Engineer: How does a small helical binder cover a site that combines nonpolar strand residues with loops bearing charges and exposed backbone? The target is a Cupin 2 conserved barrel domain-containing protein from Actinomycetota.

Target sequence: MQFSCQPSQFIDEAEALAMAEARGEHPVALDIDAVENEFHWHDFQSTTYIVSGELTIDVRDTGERFVCGPGTVISTETPHIVHRETSDGYRAVFGFDRNPRELTTPIDKPADTHPSLSA

Starting 75-residue minibinder: LSGLTPTQRDVFELMAEYTGYFRRATAREYRSLLLNAKIYYLYIVKNAPPKEKRMLNRIFRRFYNAQKRRGERLQ

Backbone model:
């Protein structure tokens, strides 16, 4: 399983922020506009804490689909998972594995740039 | 002139840096760049005093919306 979706882990944003900080993550809370993006990957890992709304994640390699409502903690077990997001809008805390100032641009890396394609 | 707080300096540096990224960006990259800029901004200002945060929010929102409109025109 490339993604772990654990429902009902927290009640509100303050608790999500506290959980991220307790794990040593670099949290940022923000609203995400309605989205249906292309498959992409990240060169970092993060934990996502769904505060409100709903996020659907599709995993390319496994065909898995996760529908994540408020109180869900989403994490990854392996790096560089190719996925996409669908939502009518949601709010989340993102607990980054590093200072957001160190994130490479763009955050969403096109699937055709995935490291596995250069093997 | 030299009265900028560290937070204010960081925000202006963010906007200057991202202006360069947006000038070079493809249409495909625009949403990700907007998201990255917003994440970085929110991290910079998370502990700022409320009055300072309100002022910086107005400045950043203007910058963000200008770039968002430009990205929409590339579609």
């Amino acid at each position: 399983m490339q993604f772990s979706c654990q429902p009902s882990q927290f009640i509100d944003e303050a608790e999500a922020l506290a959980m991220a900080e307790a794990r040593g993550e670099h949290p940022v809370a923000l609203d995400i506009d309605a989205v249906e993006n292309e498959f992409h990957w990240h060169d970092f890992q993060s934990t996502t804490y769904i505060v409100s709304g709903e996020l659907t994640i599709d995993v390319r390699d496994t065909g898995e689909r996760f529908v994540c409502g408020p109180g869900t903690v989403i994490s990854t077990e392996t790096p560089h998972i190719v996925h996409r997001e669908t939502s009518d809008g949601y709010r989340a805390v993102f607990g980054f594995d590093r200072n957001p100032r160190e994130l490479t641009t763009p955050i969403d890396k096109p699937a055709d740039t995935h490291p596995s394609l250069s093997a | 002139l030299s009265g900028l707080t560290p937070t204010q300096r960081d925000v202006f540096e963010l906007m200057a840096e991202y202006t360069g990224y947006f000038r070079r960006a493809t249409a495909r990259e625009y949403r990700s760049l907007l998201l990255n800029a917003k994440i970085y901004y929110l991290y910079i200002v998370k502990n700022a005093p409320p009055k300072e945060k309100r002022m910086l929010n107005r400045i950043f929102r203007r910058f963000y919306n200008a770039q968002k409109r430009r990205g929409e025109r590339l579609q």

Analyst: The structures and outcomes here are a model's predictions, plausible but unconfirmed by measurement. Each mutant is compared with the template, the best design so far.

Engineer: Binder R31, in helix 2, rests against target V35. What does R31V do?

Analyst: Predicted affinity is essentially unchanged, so the template stays. Valine makes no lasting contact, suggesting that this touch on the target loop contributes little.

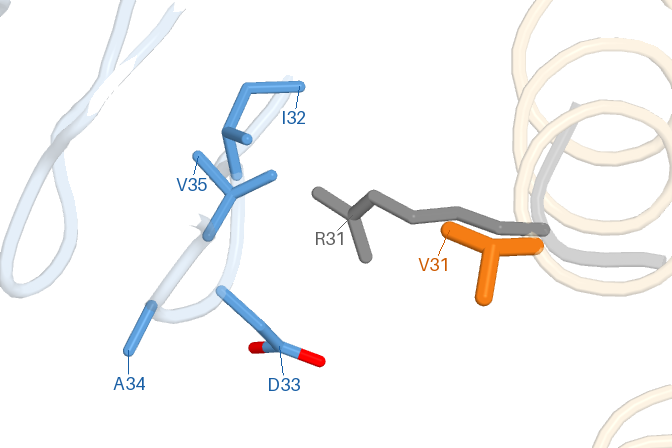
R31V near target V35, with the old side chain gray, the new orange and target residues blue. These views use one predicted model apiece and draw its polar contacts as dashes; the description keeps to bonds found in a majority of the models.

Engineer: Binder S32 hydrogen-bonds to the target backbone at I107 and D108, while binder K38 meets target L30 and the D31 backbone. What about S32Y with K38W?

Analyst: That mutant scores below the template. Its placement is too uncertain to describe contacts. Bulky rings may disrupt the backbone bonds, but neither replacement is isolated.

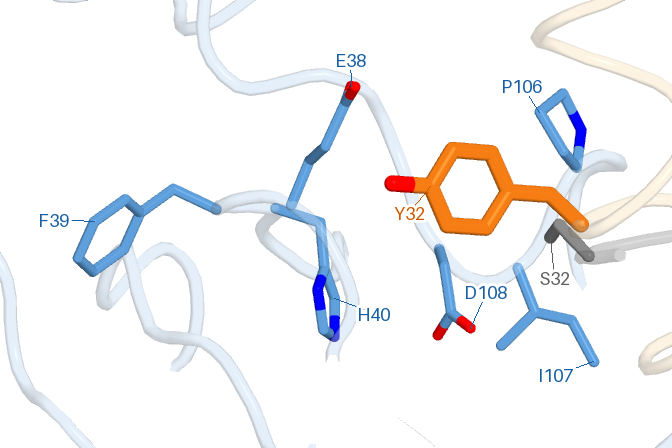
S32Y with target P106, I107 and D108.

Engineer: Binder D10 pairs with target R101, and binder R28 with target D112 while touching P110. How do D10E and R28K fare?

Analyst: They score level with the template, which stays. E10 keeps the salt bridge, while K28 only grazes target E38, so the arginine's contacts appear dispensable.

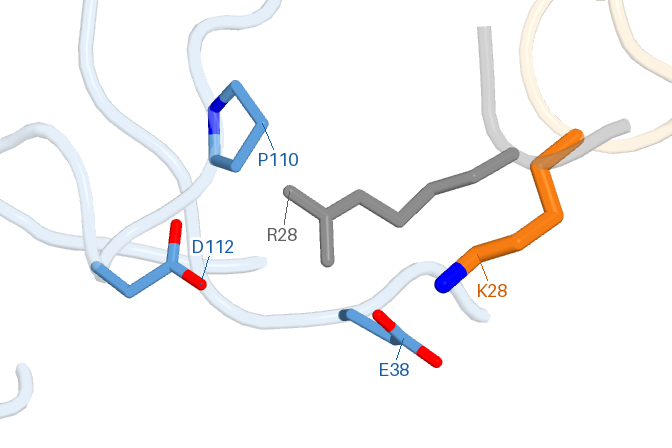
R28K with target E38, P110 and D112.

Engineer: Binder Y21 leans on target T105. Suppose Y21Q accompanies S32Y, which removes the backbone-binding serine?

Analyst: Predicted affinity decreases. Q21 hydrogen-bonds to target T105, but binder N36 stops doing so. Y32 lies against target P106 and D108 without serine's bonds, a plausible cost, though the replacements are not separated.

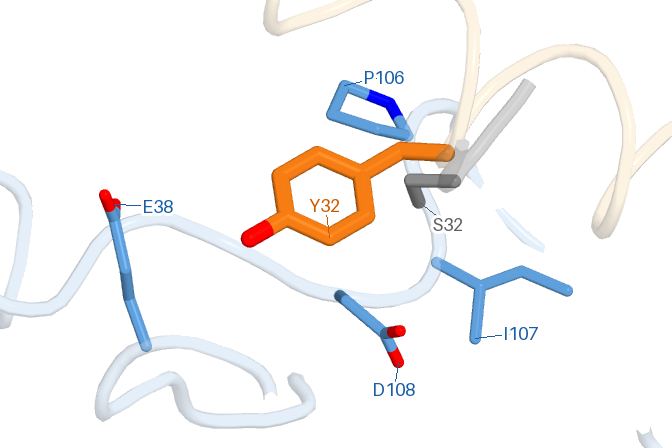
S32Y beside target P106 through D108.

Engineer: What if R28Q and R31K replace the arginines that touch target P110, D112 and V35?

Analyst: Predicted affinity holds steady, and neither is kept. Q28 brushes target E38, K31 bonds to the target's A34 backbone, and binder N36 loses its bond to target T105. Neither arginine seems essential.

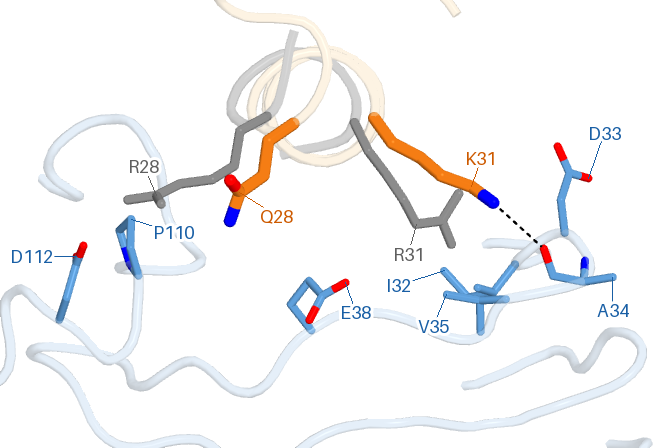
R31K and R28Q with target A34, V35, E38 and D112.

Engineer: Binder N36 hydrogen-bonds to target T105 and contacts I107. And N36I?

Analyst: It scores about the same and is not adopted. Isoleucine sits against both residues, so nonpolar contact may make up for the bond.

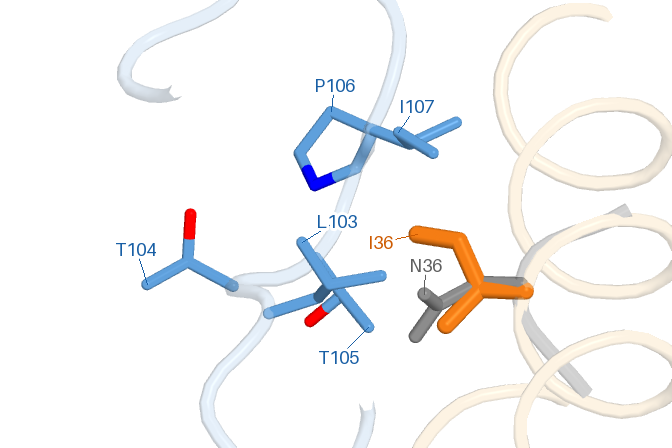
N36I with target T105 and I107.

Engineer: Binder L33 also touches target T105. What follows from L33Q?

Analyst: There is no appreciable change in predicted affinity, and leucine stays. Glutamine reaches target T105 and P106, suggesting that a polar group is tolerated here.

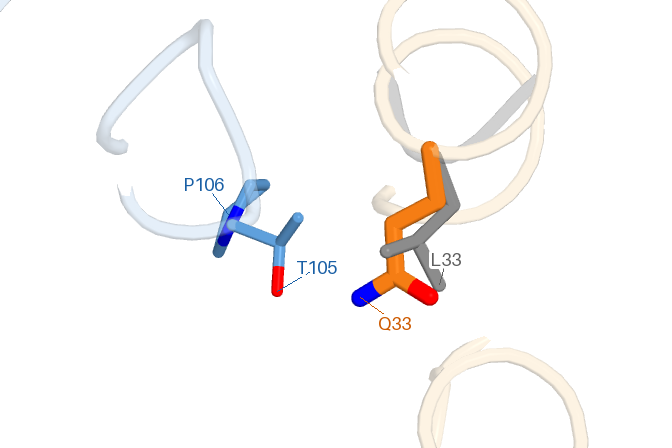
L33Q with target T105 and P106.

Engineer: Binder Y43 hydrogen-bonds to target H26 and nestles among H26, V28, N99 and P100. How does Y43L compare?

Analyst: It scores below the template, and the model cannot place it reliably. Leucine lacks both the hydroxyl and the broad ring, which probably help span the target's strand and helix.

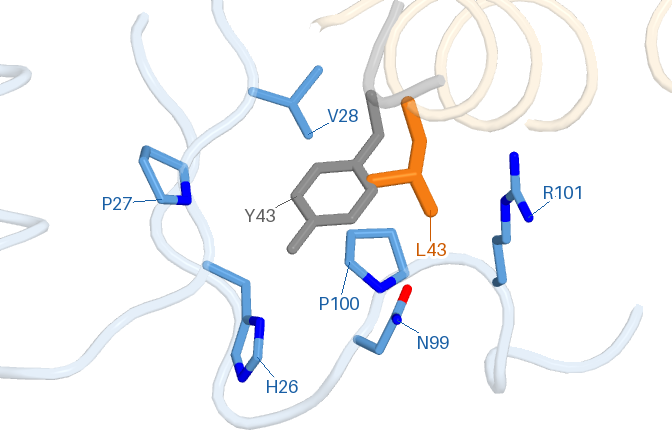
Y43L with target H26, V28, N99 and P100.

Engineer: Binder I39 sits against target V28, F96 and P100. What happens with I39R?

Analyst: Predicted affinity decreases sharply. No dependable arrangement emerges, but pushing a long, charged side chain into this nonpolar patch is likely costly.

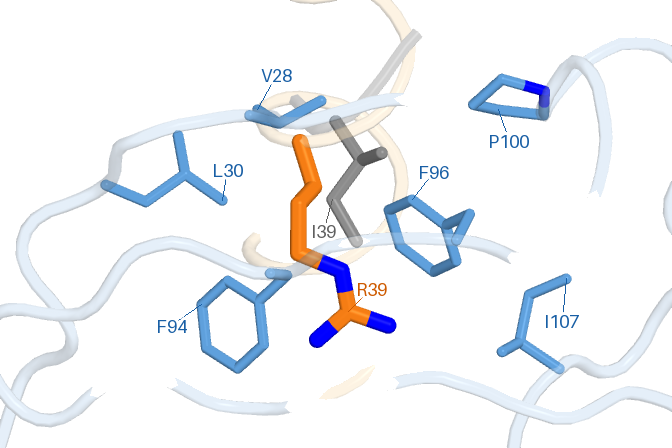
I39R with target V28, F96 and P100.

Engineer: In binder helix 1, Y18 hydrogen-bonds to target T105. What about Y18F?

Analyst: Predicted affinity increases, and this mutant becomes the template. F18 only skims target T105, so contacts do not explain the gain. Perhaps the hydroxyl's bond does not repay the cost of shedding water.

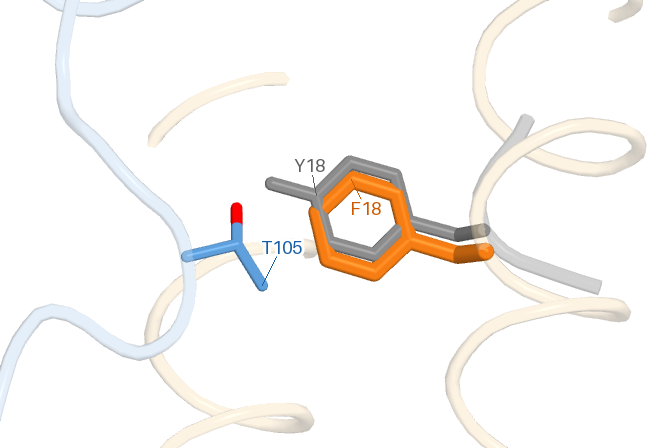
Y18F with target T105.

Engineer: On that template, what does L33V do to the leucine beside target T105?

Analyst: The mutant scores above the template and takes its place. Valine keeps the contact, binder E29 now meets target P106, and binder N36 shifts a backbone bond from target I107 to T104. The shorter side chain may let helix and loop fit together better.

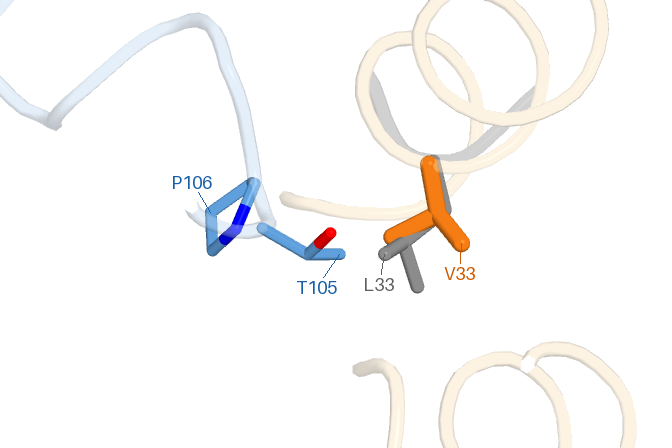
L33V with target T105 and P106.

Engineer: Binder R31 now bonds to the target's D33 backbone and touches V35, while binder V33 meets target T105. What of R31P with V33L?

Analyst: Together they decrease predicted affinity. P31 has no stable contact, L33 grazes target T105 and P106, and binder S32 loses its bond to target I107. Proline may distort helix 2, and restoring leucine undoes an earlier gain, so both could contribute.

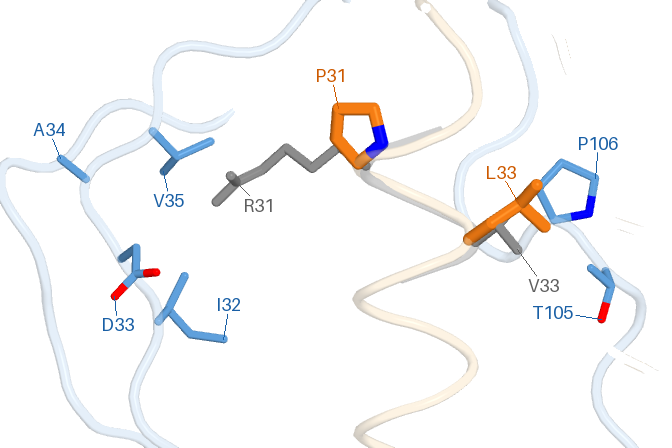
R31P and V33L with target D33, V35, T105 and P106.

Engineer: Binder F18 skims target T105, and binder Y43 bonds to target H26 while contacting V28, N99 and P100. How about F18I with Y43M?

Analyst: This pair scores far below the template. I18 makes no persistent contact, and M43 lies against target P100 and R101, leaving the strand. Losing tyrosine probably matters, as with Y43L, but F18I may share the cost.

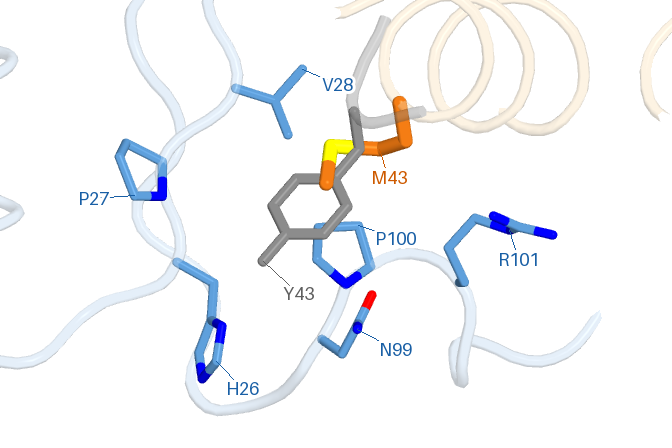
Y43M with target H26, V28, P100 and R101.

Engineer: Target R101 forms a salt bridge with binder D10 and rests against binder Y40. What do D10E and Y40Q give?

Analyst: Predicted affinity increases greatly, and both enter the template. Q40 hydrogen-bonds to target R101 and the backbone of P100 and L103. E10 retains the salt bridge, binder E17 adds another to target R101, and binder I39 reaches target L30. Glutamine's amide, both donor and acceptor, plausibly suits this polar spot, though Y40Q is never seen alone.

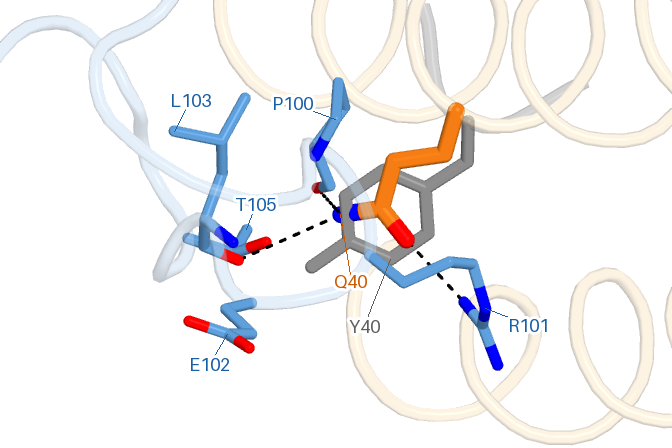
Y40Q with target P100, R101 and L103.

Engineer: Binder E10 pairs with target R101, which binder I44 also touches. And E10N with I44L?

Analyst: The mutant roughly ties with the template, which stays. N10 loses the salt bridge and L44 keeps its contact. Binder E17 may supply enough negative charge there.

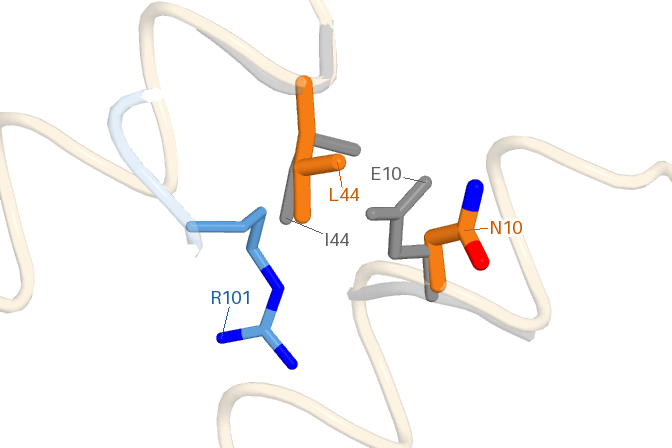
I44L and E10N with target R101.

Engineer: Binder S32 still bonds to the target backbone at I107 and D108. What does S32Y do alone?

Analyst: It decreases predicted affinity. Tyrosine touches target D108 without those bonds, and binder R31 loses hold of target D33 and V35. Serine's short reach likely puts its hydroxyl where the backbone can use it.

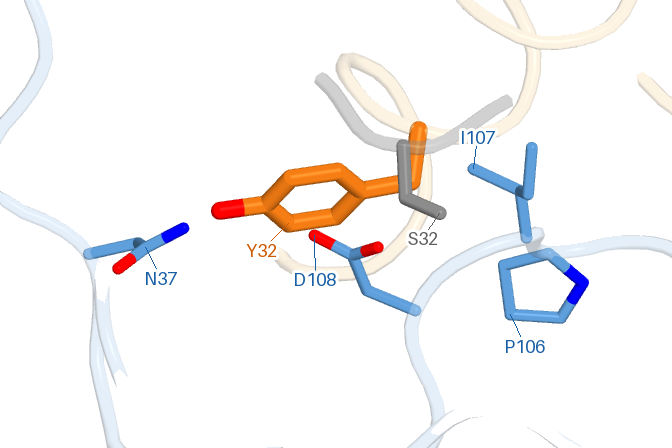
S32Y with target N37, P106, I107 and D108.

Engineer: Suppose S32K replaces that serine, and Q40I replaces the glutamine bonded to target P100, R101 and L103?

Analyst: The result scores below the template. K32 forms a salt bridge with target D108 and I40 contacts target P100 and R101, but both positions lose their backbone bonds, and binder E10 loses its salt bridge. The new charge pair apparently cannot compensate, though each replacement's share is unknown.

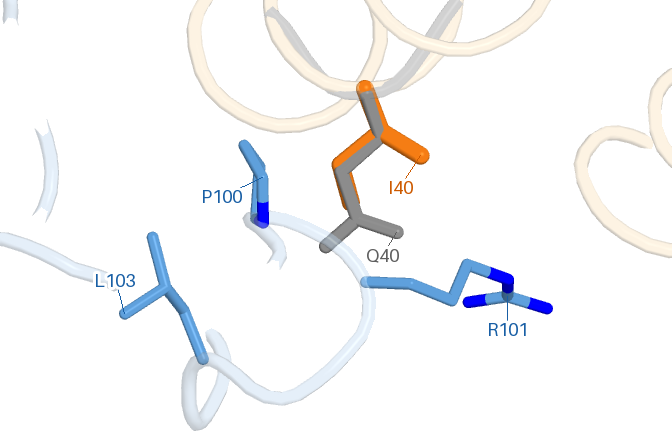
Q40I with target P100, R101 and L103.

Engineer: Which design is best overall?

Analyst: The one carrying D10E, Y18F, L33V and Y40Q. It scores far above the start, with a confidently predicted interface.

Its sequence: LSGLTPTQREVFELMAEFTGYFRRATAREYRSVLLNAKIQYLYIVKNAPPKEKRMLNRIFRRFYNAQKRRGERLQ

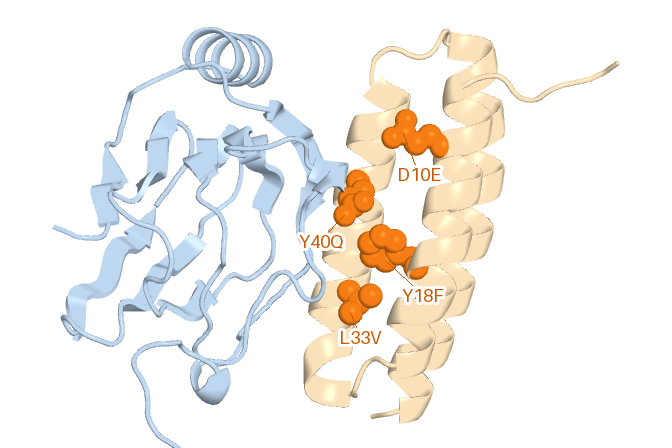
The final complex, with the target pale blue, the binder pale orange and side chains differing from the start as orange spheres.

Engineer: What does this target want from a binder?

Analyst: The predictions favor a helix that lays nonpolar side chains on the target's strands and offers hydrogen bonds to the neighboring backbone. On the nonpolar side, that means hydrophobic I39 against target V28, L30 and F96, and aromatic Y43 reaching target H26. On the polar side, it means small S32 at target I107 and D108, and probably an amide at binder position 40, with acidic residues near target R101. Phenylalanine at binder position 18 and compact valine at 33 are favored beside target T105, while binder positions 10, 28, 31, 36 and 44 tolerate some variation.

The predictions disfavor arginine at binder position 39, bulk at 32 and loss of the tyrosine at 43. Proline at 31 and isoleucine at 18 or 40 are also suspect, as is tryptophan at 38, although that evidence comes only from paired replacements.